User: A methionine in a loop stands out at this site on a bacterial thioredoxin-like fold domain-containing protein. How does the starting minibinder meet it?

Target: MKLIQVLGPGCAKCQALLKNAEEAVKQLGMDAHIEKVSDINMITSFGVMMTPALVVDGELKLQGKVATVDEIKRILAS

Starting binder: GPSPEELERQDAKIFEILDRAGELVLEKGFNEDEIEAFFRREFAGKSPRMRRMGRFLIRVWKRMIREYRRARARNQ

Folding the sequences together gives this model.
Amino acid sequence: MKLIQVLGPGCAKCQALLKNAEEAVKQLGMDAHIEKVSDINMITSFGVMMTPALVVDGELKLQGKVATVDEIKRILAS
Amino acid sequence: GPSPEELERQDAKIFEILDRAGELVLEKGFNEDEIEAFFRREFAGKSPRMRRMGRFLIRVWKRMIREYRRARARNQ
């Protein structure tokens, strides 16, 4: 099971990234847990300089943009 | 201590500062000294909680800048 974390303060961009991550997981039929992370200490511990960010199984995959569903699918299928 | 509303306001300000810091490092190429000066200015005169956050962010961001630059050097 993959752990997918969407990092940010919960702004509109953060919610859009979360929605796209949920859709990517659905389209892939993946066994995954998706959660939001808004704690500043945790966000900076992942090396995030710009939100929203996507972390998969503890690895920072992207930051500072709302990735498309297709981009997230490619990241998750890697 | 501060009210829930004050804590929310402080956190919103911190994220605003972080978004700007990210731009300065990733787009403007700020080095460790420049980002430290930025955080010192942004957190000067703030509450004790905010000043503690500022000191923490300086430490972490200087480390992130070093690691970011090492990663770029390896890819060249």

Reply: That is target M49, surrounded by binder V25 and L26 from helix 1 and W61 and M64 from helix 3. Binder I14, F15 and M53 cover another hydrophobic patch around target I40. All structures and outcomes here come from computational prediction, with nothing measured in an experiment.

User: What does F15R/L18F/M64I do to the binder?

Reply: It is predicted to diminish binding sharply. Originally, F15 rests against target P9, I40 and I43, L18 grazes target I40 and M49, and M64 meets target G47 and M49. The variant cannot be placed reliably. A charged arginine may suit that nonpolar patch poorly, but this step cannot separate the changes. The start remains the baseline, the design on which the next step builds.

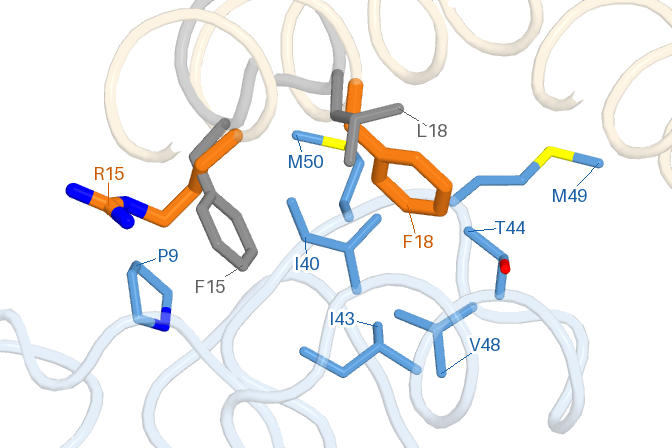
F15R and L18F laid onto the earlier pose, with old side chains gray, new ones orange and target residues, including P9, I40 and M49, blue. Only one of the repeated predictions is pictured each time, with dashes for its possible hydrogen bonds; the discussion ignores those that don't recur across predictions.

User: And F15I/D19S/L26R?

Reply: Predicted binding is much weaker, with no dependable placement. Helix 1 loses its ring against target I40, an aspartate near target T51, and a leucine against target M49 and M50. Poorer hydrophobic packing is a plausible cause, though no single change can be blamed.

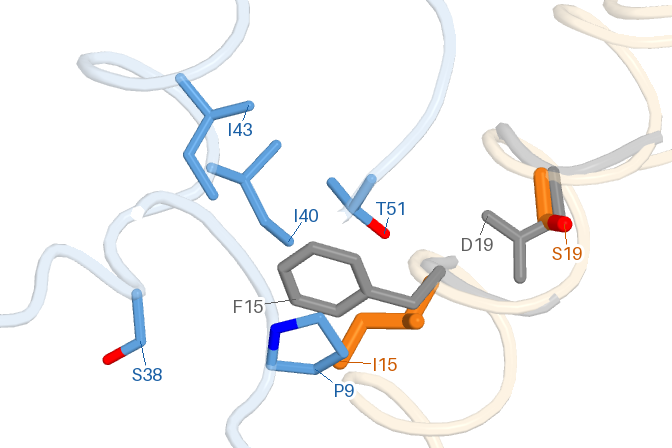
F15I and D19S laid onto the earlier pose, near target P9, I40, I43 and T51.

User: What about L26F alone?

Reply: This is predicted to be deleterious. Leucine fits against target M49 and M50, whereas phenylalanine leaves the binder's position uncertain. Both are hydrophobic, so size or shape probably matters here.

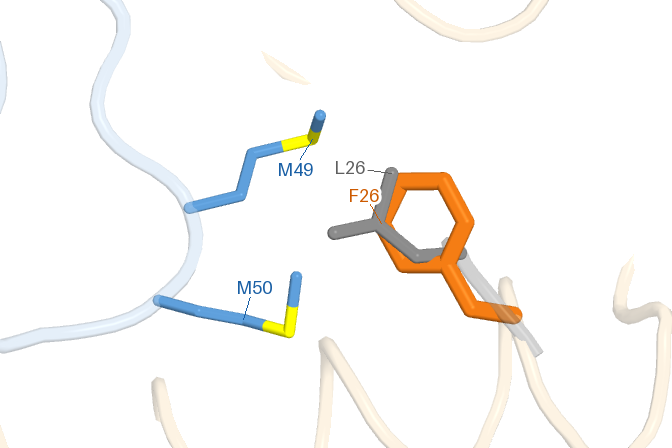
L26F beside target M49 and M50.

User: And L18F alone?

Reply: It is predicted to boost binding greatly. Where leucine only brushes target I40 and M49, the ring lies against both and reaches target T44, V48 and T51, apparently filling a gap. Binder D19 also gains a hydrogen bond to the backbone of target T51, and binder V60 meets target T44. L18F joins the baseline, and its earlier poor showing likely reflects the accompanying changes.

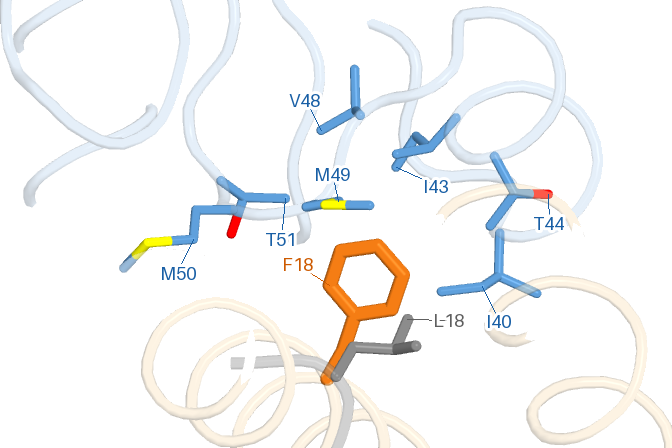
L18F among target I40, T44, V48, M49 and T51.

User: How does I65T fare?

Reply: It is predicted to be neutral and is not kept. Either side chain at this helix 3 position only skims target M49, so a more polar residue probably has little packing to lose.

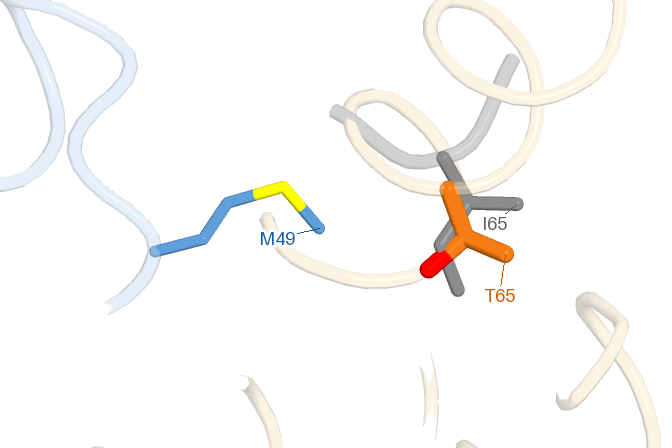
I65T near target M49.

User: What happens with F15M/G22M/L26S?

Reply: The combination is predicted to destabilize the complex severely, leaving no trustworthy arrangement. A flexible chain replaces the ring on the target's I40 patch, bulk appears at binder G22, and a small polar serine replaces the leucine on target M49 and M50. Any of these could contribute.

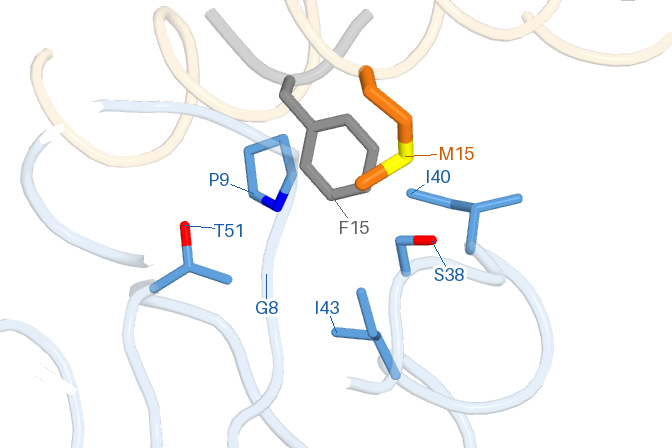
F15M near target P9, I40, I43 and T51.

User: And G22I by itself?

Reply: That is expected to reduce affinity greatly. Binder G22 lightly touches target M49 and M50, and with isoleucine no clear binding geometry emerges. Glycine's lack of a side chain may be what lets helix 1 approach this loop.

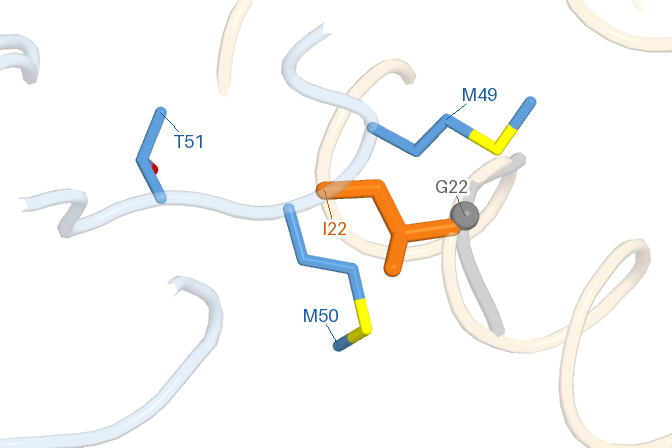
G22I laid onto the earlier pose, by target M49, M50 and T51.

User: What does I65V do?

Reply: Predicted binding is about the same. Valine, like isoleucine, hardly reaches target M49. Binder Y68 now settles against that methionine without evident benefit, and the baseline keeps I65.

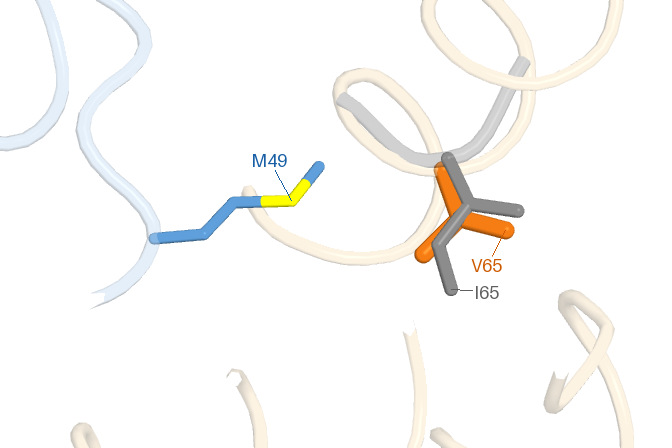
I65V near target M49.

User: How about F15W/E27R/W61F?

Reply: This step is predicted to be beneficial, and all three changes enter the baseline. W15 presents a broader ring to the same target residues, P9, I40, I43 and T51. R27 reaches target M50, where glutamate makes no lasting contact, and F61 stays on target M49. Binder F18 trades target I40 and V48 for M50, while binder L26 and F56 pick up target Q63 and I40, respectively. The credit cannot be assigned to any one change.

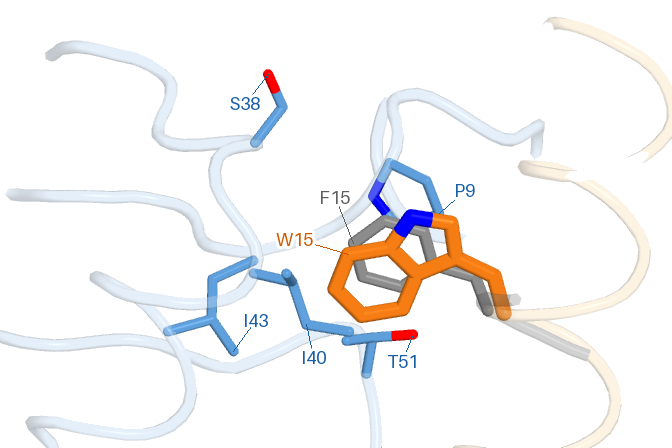
F15W against target P9, I40, I43 and T51.

User: And D19N?

Reply: It is expected to enhance affinity and is carried forward. Like aspartate, asparagine hydrogen-bonds to target T51, including its backbone. Packing actually recedes there, as it does between binder F18 and target M50, and binder L26 and target Q63, so the contacts do not explain the gain. Perhaps a neutral amide is easier to bury than a charged carboxylate.

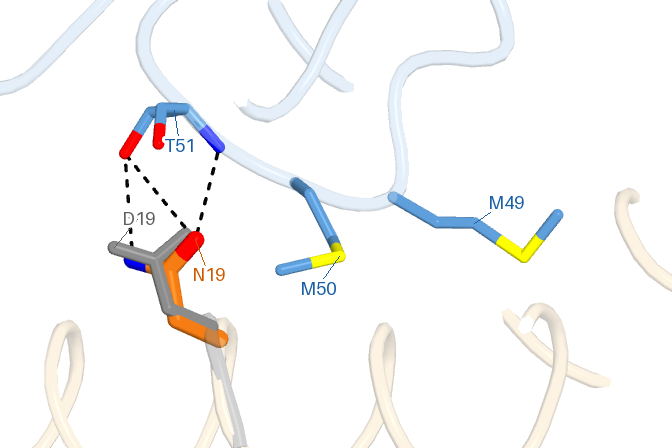
D19N beside target M49, M50 and T51.

User: What about V60N?

Reply: The predicted effect is neutral, so valine stays. Both residues sit against target T44, whose methyl and hydroxyl groups may suit either neighbor. New contacts from binder L26 to target Q63 and binder F56 to target T44 bring no clear advantage.

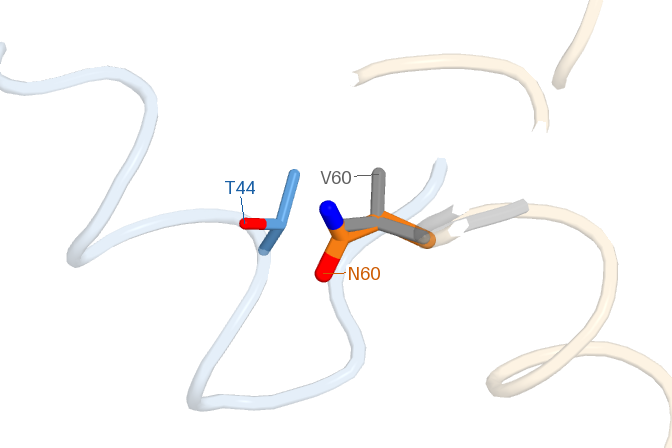
V60N against target T44.

User: What comes of V25L/R27K/F61T?

Reply: Predicted binding is far weaker. L25 still meets target M49, but T61 loses the ring's contact with it, and K27 gives up a faint touch on target M50. Binder R63 also loses its hydrogen bond to the backbone of target T44. Uncovering the target's M49 is a likely cause, though not an isolated one.

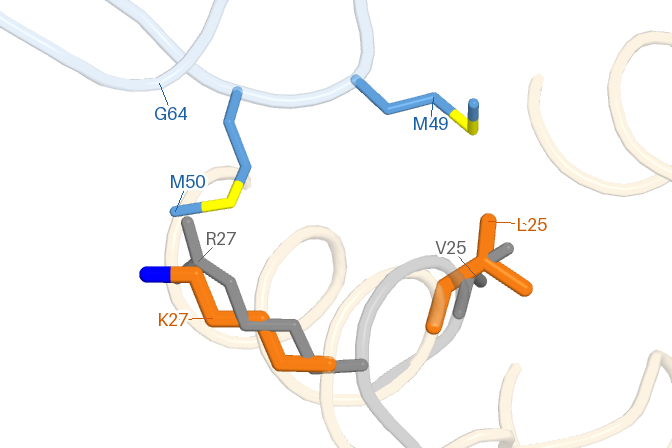
V25L and R27K near target M49, M50 and G64.

User: And V25I/F56M/F61A?

Reply: These are predicted to be strongly deleterious together. I25 leaves target M49, A61 scarcely reaches it, and M56 only grazes target N41, which the ring covers in the baseline. Binder L26 and Y68 also come off target M49, and binder R63 loses its hydrogen bond. The enclosure around the methionine seems to fall open.

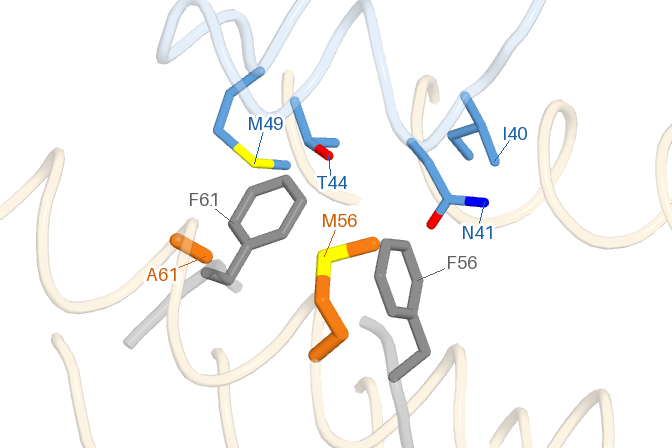
F56M and F61A near target I40, N41, T44 and M49.

User: What does F18T do?

Reply: It is predicted to diminish binding. The baseline's ring presses on target T44 and M49, while threonine merely brushes target I40 and M49. Taken with the leucine result, this suggests the position needs a large side chain to span the gap.

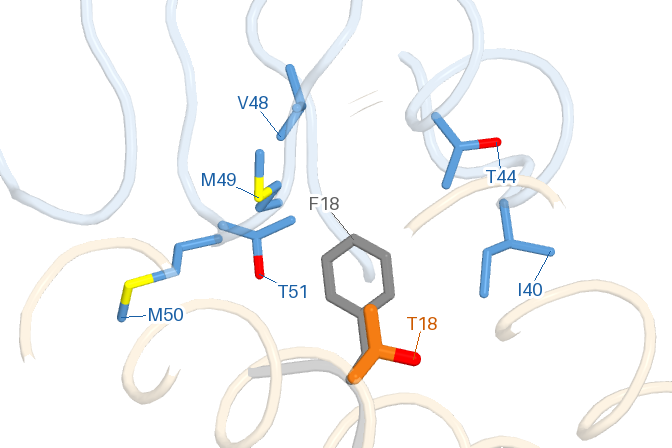
F18T among target I40, T44, M49 and T51.

User: How does R72Q fare?

Reply: Expected affinity is essentially unchanged, and the change is dropped. Neither residue at this helix 3 position holds a contact with the target, which probably explains why the charge matters little.

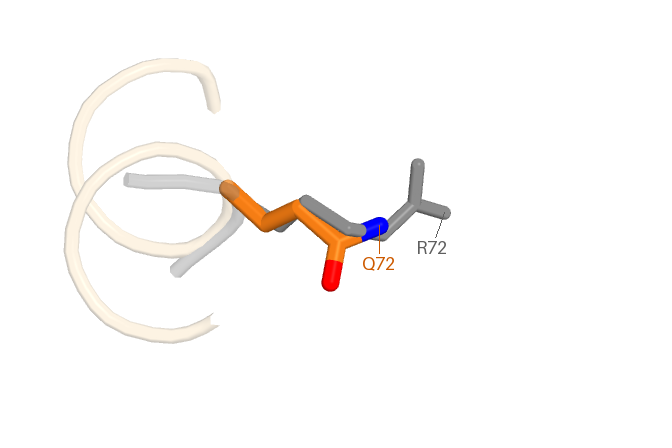
R72Q, with no target residue close enough to draw.

User: And K28R?

Reply: It is predicted to be neutral and is not adopted. The change preserves a positive charge on helix 1, and neither side chain consistently touches the target.

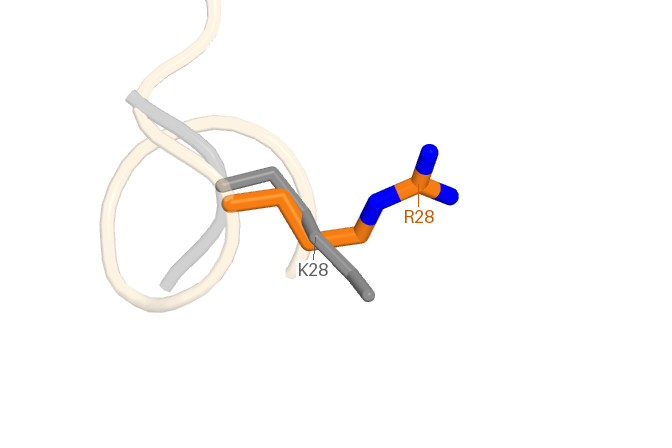
K28R, with no target residue within drawing range.

User: Which design comes out best overall?

Reply: The one carrying F15W/L18F/D19N/E27R/W61F, whose predicted binding is far stronger than the start's, with a confidently modelled interface.

Final binder: GPSPEELERQDAKIWEIFNRAGELVLRKGFNEDEIEAFFRREFAGKSPRMRRMGRFLIRVFKRMIREYRRARARNQ

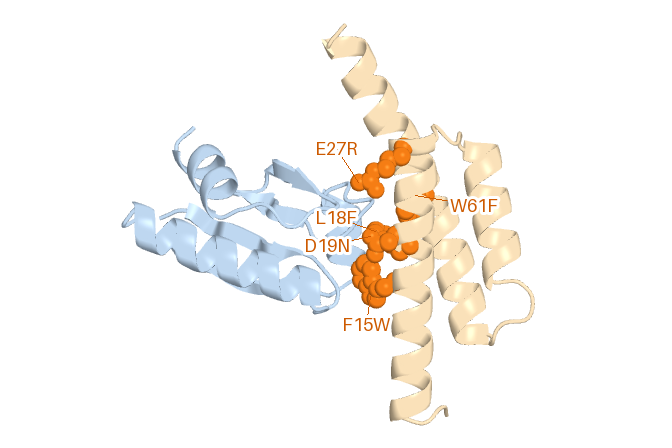
The whole final complex, with the target pale blue, the binder pale orange and side chains that differ from the start as orange spheres.

User: So what does this target want from a binder?

Reply: The predictions favor a hydrophobic enclosure for target M49, built from binder F18, V25, L26, F61, M64 and Y68. Single changes support phenylalanine at binder position 18, glycine at 22, and leucine over phenylalanine at 26. On the target's P9, I40 and I43 patch, they favor an aromatic ring at binder position 15, although tryptophan's advantage appears only alongside R27 and F61. For polar contacts, they favor neutral binder N19 bonding to target T51, and the best design also has binder R63 bonding to the backbone of target T44.

Binder positions 28, 60, 65 and 72 tolerate the changes tried. The predictions argue against bulk at binder position 22 and a small residue at 18 and, on the evidence of combined changes only, against polar residues at 26 or losing the rings at 15 and 61.